# Designing a minibinder against a Knr4/Smi1-like domain-containing protein

Target sequence: MIHLRIDKIKEKWASENIKLSPPATRKAIKVFEEIIDFHFSDDFKEFYLNLDGFADWDWTKNMFSIWPLARILEEYHNENDKSFIVFADYMINAHHIGFVKGKNGIFKNTDEMPVKIANTFSEAIFLIHIDADILY

Starting binder sequence: DEEELRRLYERQLREKEEVGREELGLTEAELAEIRADYERFYERAAAVLRTTRRSRSWIEELIRQGDQTFDRYLDDIAEAARRA

Structure prediction before any mutation:
């Protein structure tokens, strides 16, 4: 199981001048779960309690953007397929990364069907952090 | 259009190399690092265009965000060089 050093990743992103959103609240996460009928993993909640994704639609140098809860919800409402919950995108929505309701793991959305890229949210964040080949 | 992306990428890279050399005092080795990162970025963007359909507006936004991304790169490399 990948143990994510959230404090170190925040420091790296900040040093790269990526705009980070202040932490979310437990209440906001709970309300969000109720709206979309989905239970987020403990590691997802821990991450968002430390930072609510990237602010101002910002991105990493490899063109990944990690979404604040508000953006996750807005895009969830905009999509007809409610089974896929997106929390990140690559290269201006070229690919979406998220959960699939009823399945374990983290998936990259493709034209045909989602491809599993990680077992946990923390692993997915770590893959983005190290620019892993499986993301591409 | 992949050819248009290549032309825009090459223009943008030359501009960043010039700024890096002339305004930030970067060495040729540091500029080579920037070029390698630009080439990887271009290859990834070209791969997206080959496997999916993307609008002209997507290409324009990609070029704009790429420009900002590599400005951040230049600043990061220049800052690291000053600390060395």
């Amino acid at each position: 199981m990948i143990h994510l050093r959230i404090d170190k990743i925040k420091e790296k992103w900040a040093s790269e001048n990526i705009k980070l959103s202040p932490p979310a609240t437990r209440k906001a996460i709970k309300v969000f779960e109720e709206i979309i009928d989905f239970h987020f993993s403990d590691d997802f909640k821990e991450f968002y309690l430390n930072l609510d994704g990237f602010a101002d639609w910002d991105w990493t140098k490899n063109m990944f953007s990690i979404w604040p809860l508000a953006r996750i919800l807005e895009e969830y409402h905009n999509e007809n397929d409610k089974s896929f919950i997106v929390f990140a995108d690559y290269m201006i929505n070229a690919h979406h990364i998220g959960f699939v309701k009823g399945k374990n793991g983290i998936f990259k959305n493709t034209d045909e069907m989602p491809v599993k890229i990680a077992n946990t949210f923390s692993e997915a964040i770590f893959l983005i952090h190290i620019d892993a080949d499986i993301l591409y | 259009d992949e050819e248009e992306l290549r032309r825009l990428y090459e223009r943008q890279l030359r501009e960043k190399e010039e700024v890096g050399r002339e305004e930030l005092g970067l060495t040729e080795a540091e500029l080579a690092e920037i070029r390698a990162d630009y080439e990887r970025f271009y290859e990834r963007a070209a791969a997206v265009l080959r496997t999916t359909r993307r609008s002209r507006s997507w290409i324009e936004e990609l070029i704009r965000q790429g420009d900002q991304t590599f400005d951040r790169y230049l600043d990061d490399i220049a800052e690291a060089a000053r600390r060395a």

All structures and effects described here are computed predictions, plausible but unconfirmed by experiment.

## Round 1

Problem: What does F41H/R44M/L62Y, in binder helices 2 and 3, do to the starting design?

Solution: It is predicted to be very damaging. Originally, Arg44 forms a salt bridge with target Asp131 and hydrogen bonds with target Asn62 and Tyr136. Phe41 rests on target Met63, and Leu62 on target Met91 and Ile92. The variant cannot be placed reliably, and no single change can be blamed.

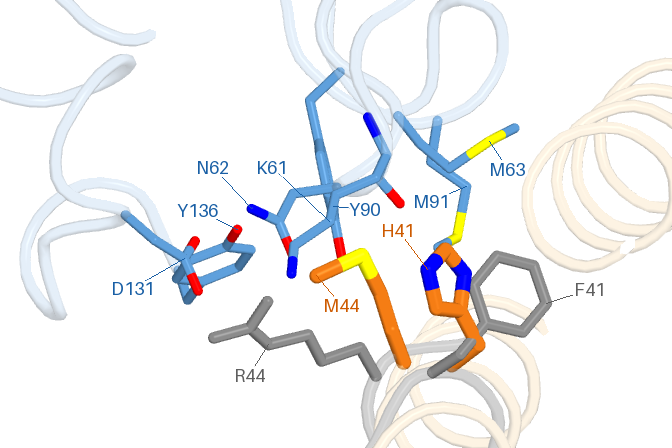
R44M and F41H overlaid on the earlier pose near target Met63, Asp131 and Tyr136, with old side chains gray, new ones orange and target residues blue. In every panel, a dashed line is a polar contact in that particular model; the text goes by what most predictions agree on, which may be fewer bonds.

## Round 2

Problem: How does Y73Q, in helix 3, affect the starting design?

Solution: It is predicted to improve binding. Tyr73 lay against target Lys61, which glutamine only grazes, while binder Arg72 gains a hydrogen bond to the backbone of target Asn17. Removing the ring may let the helix settle differently. This variant becomes the parent sequence.

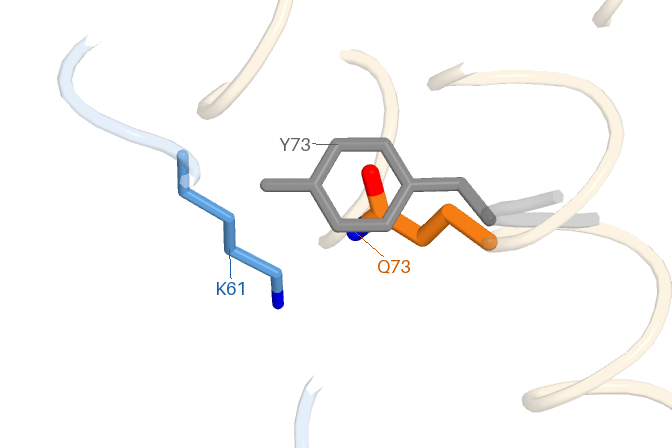
Y73Q beside target Lys61, with the old binder overlaid on the new pose.

## Round 3

Problem: What follows from R44N alone, in helix 2?

Solution: The predicted effect is strongly negative, leaving no dependable binding arrangement. Asparagine is short and neutral, so it probably cannot replace arginine's reach to target Asn62 and Tyr136 or its charge pairing with target Asp131.

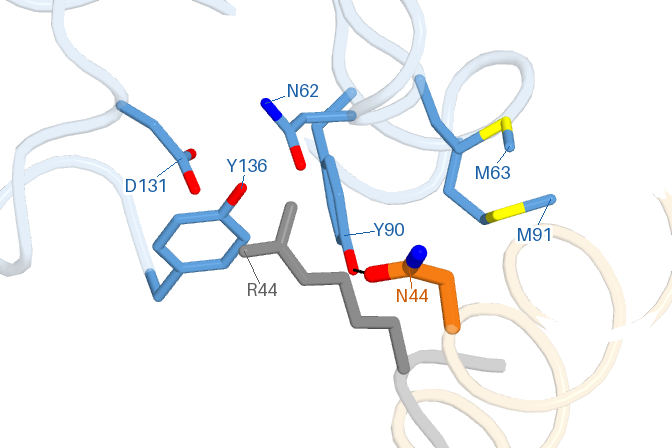
R44N among target Asn62, Asp131 and Tyr136.

## Round 4

Problem: How does E61L/Q68E/Q73R, all in helix 3, compare with the parent sequence?

Solution: It is predicted to impair binding. Glu61 rested on target Ile92, which leucine hardly reaches. Neither Glu68 nor Arg73 finds a stable partner, and Arg72 loses its bond to target Asn17. These uncompensated losses may explain the decline.

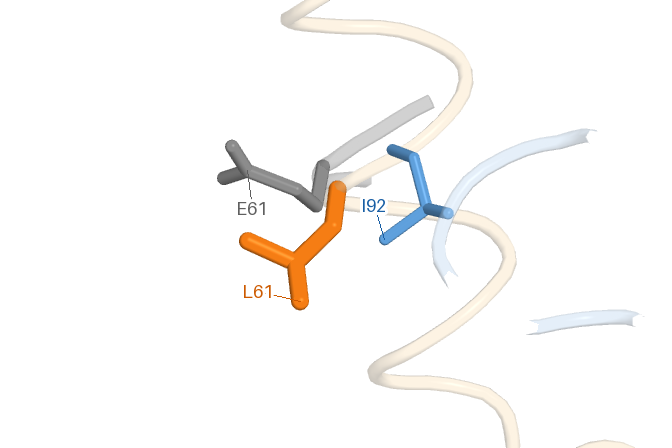
E61L beside target Ile92.

## Round 5

Problem: What happens with R44K/Q65V/R72K, across helices 2 and 3?

Solution: Binding is predicted to be severely impaired, and the binder's placement becomes uncertain. In the parent sequence, Gln65 lies against target Trp59 and Ile92 and bonds to the backbone of target Trp57, while Arg72 pairs with target Asp58. Both lysines retain the positive charge, so the loss may reflect arginine's broader hydrogen bonding, glutamine's reach, or both.

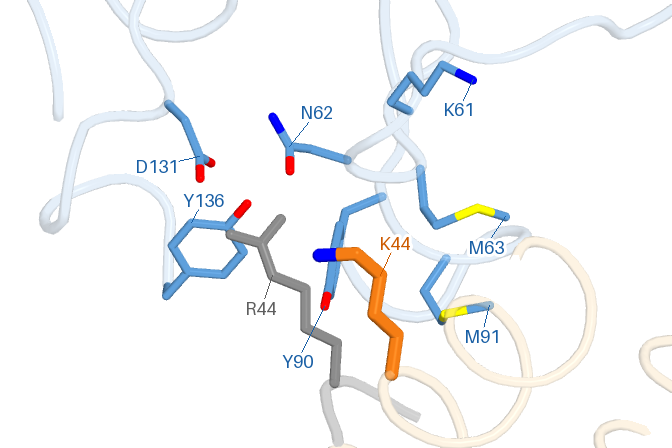
R44K near target Asn62, Asp131 and Tyr136.

## Round 6

Problem: How does the binder respond to R44E/A45S/L62A, in helices 2 and 3?

Solution: The combination is predicted to be highly damaging, with no credible complex. Glutamate would put a negative charge near target Asp131, a plausible repulsion. The other changes alter nonpolar contacts with target Met91, but their share is unknown.

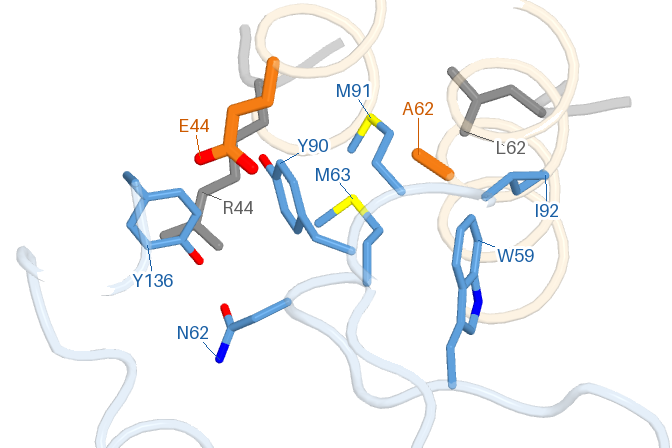
R44E and L62A overlaid on the earlier pose near target Met91, Ile92 and Tyr136.

## Round 7

Problem: What is the effect of E61W/L62F/D76E, along helix 3?

Solution: A large negative effect is predicted, and the binder has no settled position. Glu61 and Leu62 both touched target Ile92, and Asp76 hydrogen bonded to target Asn17. Two aromatic rings may crowd the surface around target Ile92, although D76E could also contribute.

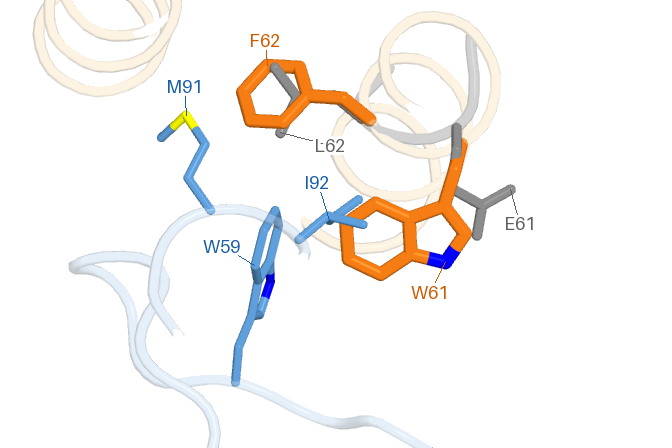
L62F and E61W overlaid on the earlier pose near target Trp59, Met91 and Ile92.

## Round 8

Problem: How does V48I/R54W/G66L fare, in helix 2, the following loop and helix 3 respectively?

Solution: It is predicted to be damaging. Ile48 keeps target Ala94 but trades target Met91 for Tyr90, and Leu66 meets target Trp59, which glycine only brushed. Trp54 still touches target Ala94 but loses arginine's hydrogen bond to its backbone. The added bulk apparently fails to repay what is lost.

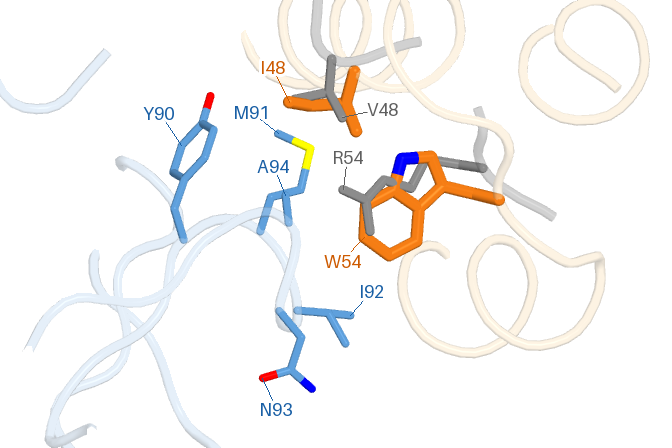
V48I and R54W near target Tyr90, Met91 and Ala94.

## Round 9

Problem: What does D37E/I63E/D76E, in helices 2 and 3, do?

Solution: It is predicted to impair binding greatly. Position 37 keeps its salt bridge to target Lys61, while position 76 loses its hydrogen bond to target Asn17. The contacts hardly explain so large a drop. Position 63 has no lasting target contact either way, so a charge there might instead disturb the binder's own fold.

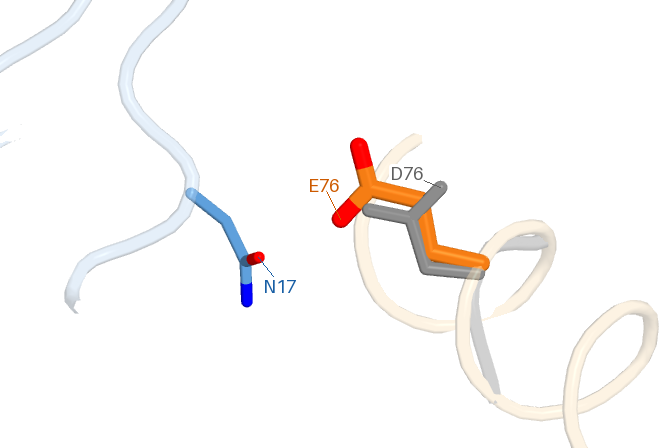
D76E beside target Asn17, with the old binder overlaid on the new pose.

## Round 10

Problem: What results from R44H/T69N/D76N, in helices 2 and 3?

Solution: The set is predicted to be tolerated, about level with the parent sequence, which is retained. His44 gives up the salt bridge but nestles among target Asn62, Met63, Met91 and Tyr136 and hydrogen bonds to target Tyr90. Position 69 switches its hydrogen bond from target Trp59 to Asp58. Asn76 only skims target Asn17, and binder Trp58 and Glu61 stop packing against target Ile92. Gains and losses seem to cancel, so Arg44 appears replaceable in this setting.

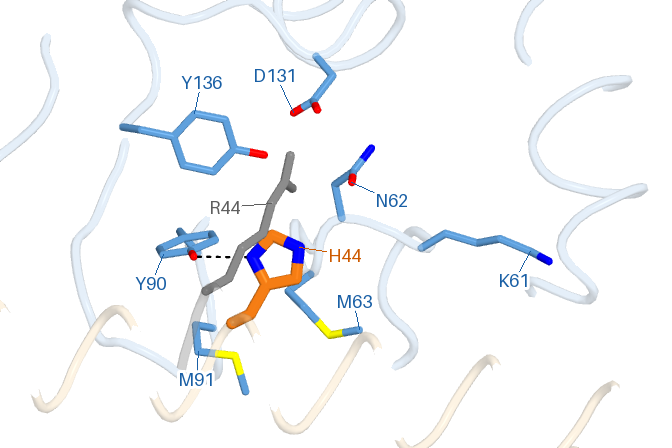
R44H among target Asn62, Met63, Tyr90, Met91 and Tyr136.

## Round 11

Problem: How does E15R/F41K/Q68E/Q73N, spanning all three helices, perform?

Solution: The predicted effect is sharply negative, with no trustworthy docking. Positions 15, 68 and 73 had little or no target contact, whereas Phe41 covered target Trp59 and Met63. A charged lysine against that nonpolar surface is the likeliest cause, though it is not tested alone.

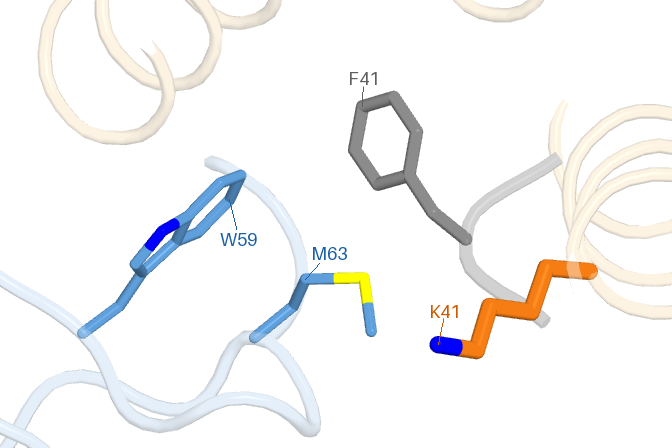
F41K overlaid on the earlier pose near target Trp59 and Met63.

## Round 12

Problem: What comes of R40A/F41G/R54M, in helix 2 and the following loop?

Solution: These changes are predicted to be very damaging, and no convincing complex emerges. Arg40 only brushed the target, but Gly41 removes the ring covering target Trp59 and Met63 and may loosen the helix. Methionine's side chain also cannot reproduce Arg54's hydrogen bond to target Ala94.

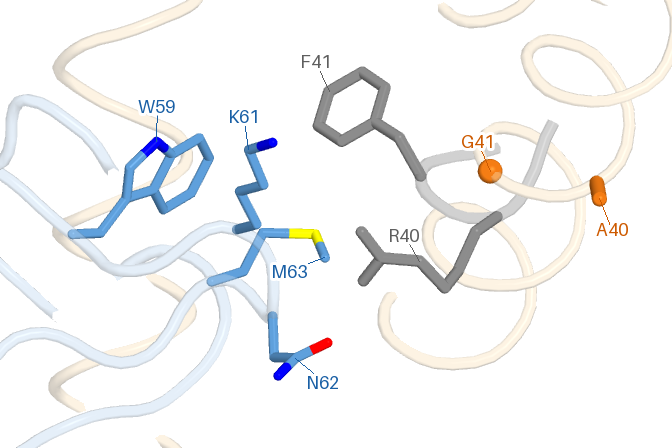
F41G and R40A overlaid on the earlier pose near target Trp59, Lys61 and Met63.

## Round 13

Problem: What does E23N/F41L/G66V, one change per helix, do?

Solution: It is predicted to be advantageous and becomes the parent sequence. Leu41 keeps phenylalanine's contact with target Met63, though not with target Trp59, suggesting that a nonpolar side chain suffices without a ring. Neither Asn23 nor Val66 steadily touches the target, so the contacts leave the gain unexplained.

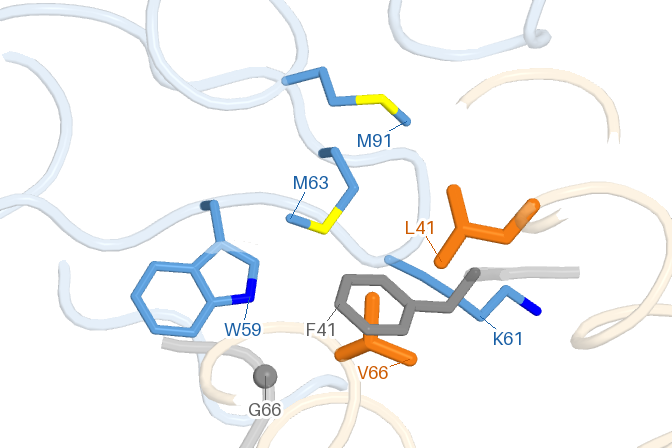
F41L and G66V near target Trp59, Met63 and Met91.

## Round 14

Problem: How does R56P/Q73R/L74F, in helix 3, compare with the parent sequence?

Solution: The predicted effect is positive, and all three changes are carried forward. Where Gln73 had no stable partner, Arg73 lies along target Lys61 and hydrogen bonds to its backbone and to target Asn62. Pro56 and Phe74 make no lasting target contact. Elsewhere, Val48 gains packing on target Tyr90 and Met91, and Val66 on target Met63, while binder Arg54 and Trp58 lose bonds to the target backbone. Arg73 plausibly helps, but it found no partner in round 4, so its value seems to depend on its surroundings.

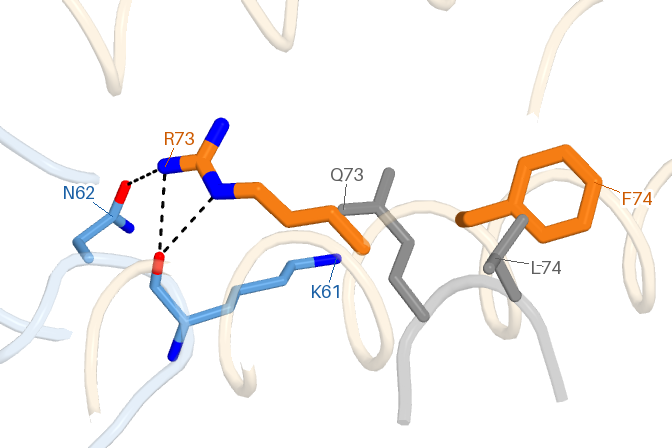
Q73R and L74F near target Lys61 and Asn62.

## Round 15

Problem: What is the effect of G20A/Y42F/E61L/L62A, spread over the three helices?

Solution: Binding is predicted to improve, making this the parent sequence. Positions 20 and 42 lie off the interface. Leu61 and Ala62 largely withdraw from target Ile92, though Ala62 still meets target Met91. Binder Trp58 shifts its packing from target Ile92 to Ala94, Gln65 reaches target Met63, and Arg44 adds a salt bridge to target Asp133. A smaller residue 62 may let the binder reseat. E61L and L62A appeared in the unfavorable rounds 4 and 6, a reminder that a combination's result does not judge each member.

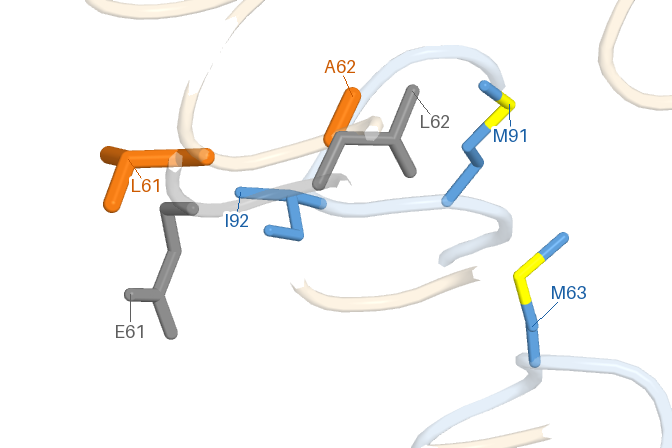
L62A and E61L near target Met63, Met91 and Ile92.

## Round 16

Problem: What follows from T69W alone, in helix 3?

Solution: It is predicted to be strongly damaging. Thr69 hydrogen bonds to target Trp59 and fits against target Lys61 and Met63. Tryptophan loses that bond and forms one with the backbone of target Lys61, while binder Arg73 loses its hold on that same residue. The large ring probably displaces a useful neighbor.

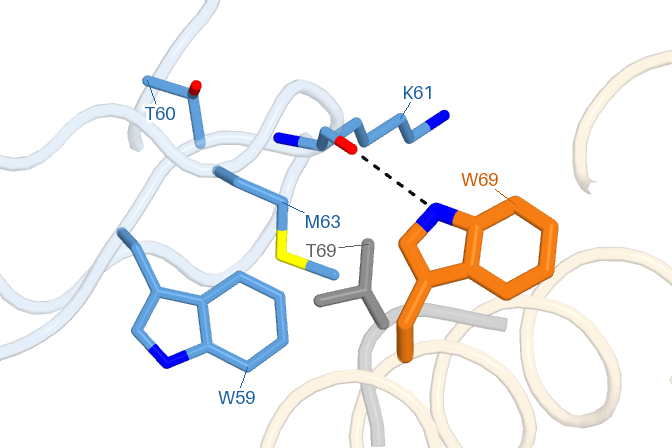
T69W among target Trp59, Thr60, Lys61 and Met63.

## The final design and what the target wants

The best design comes from round 15 and is predicted to bind far better than the start, from which it differs by G20A/E23N/F41L/Y42F/R56P/E61L/L62A/G66V/Y73R/L74F.

Final sequence: DEEELRRLYERQLREKEEVARENLGLTEAELAEIRADYERLFERAAAVLRTTRRSPSWIELAIRQVDQTFDRRFDDIAEAARRA

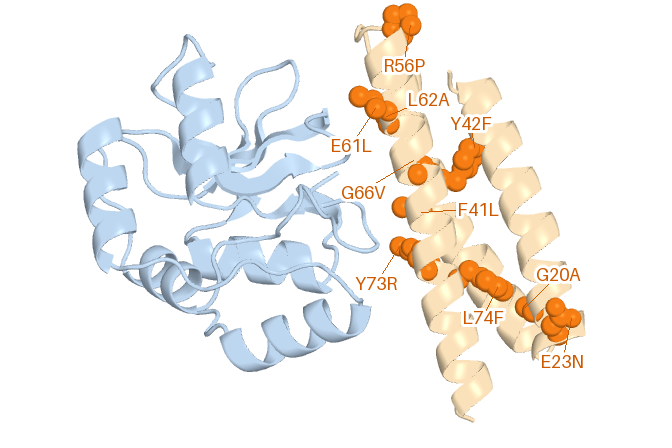
The final complex, with the target pale blue, the binder pale orange and side chains that differ from the start as orange spheres.

The predictions favor nonpolar packing from binder helices 2 and 3. Leu41 and Val66 cover target Met63, while Ala45, Val48, Leu49 and Ala62 surround target Met91. Binder Trp58 rests on target Ala94, and Gln65 spans target Trp59, Met63 and Ile92.

Around this patch they favor long, positive side chains: Arg44 for target Asp131, Asp133 and Tyr136, Arg72 for target Asp58, and, in the final setting, Arg73 for target Asn62 and the Lys61 backbone. Binder position 69 suits a small hydrogen-bonding residue beside target Trp59.

The clearest things to avoid in the binder are asparagine at 44 and tryptophan at 69, each predicted to be very damaging alone. Histidine is the only replacement tried at 44 that appeared in a tolerated variant. Combined changes argue more tentatively against lysine or glycine at 41, aromatic rings at 62 and glutamate at 63 or 76.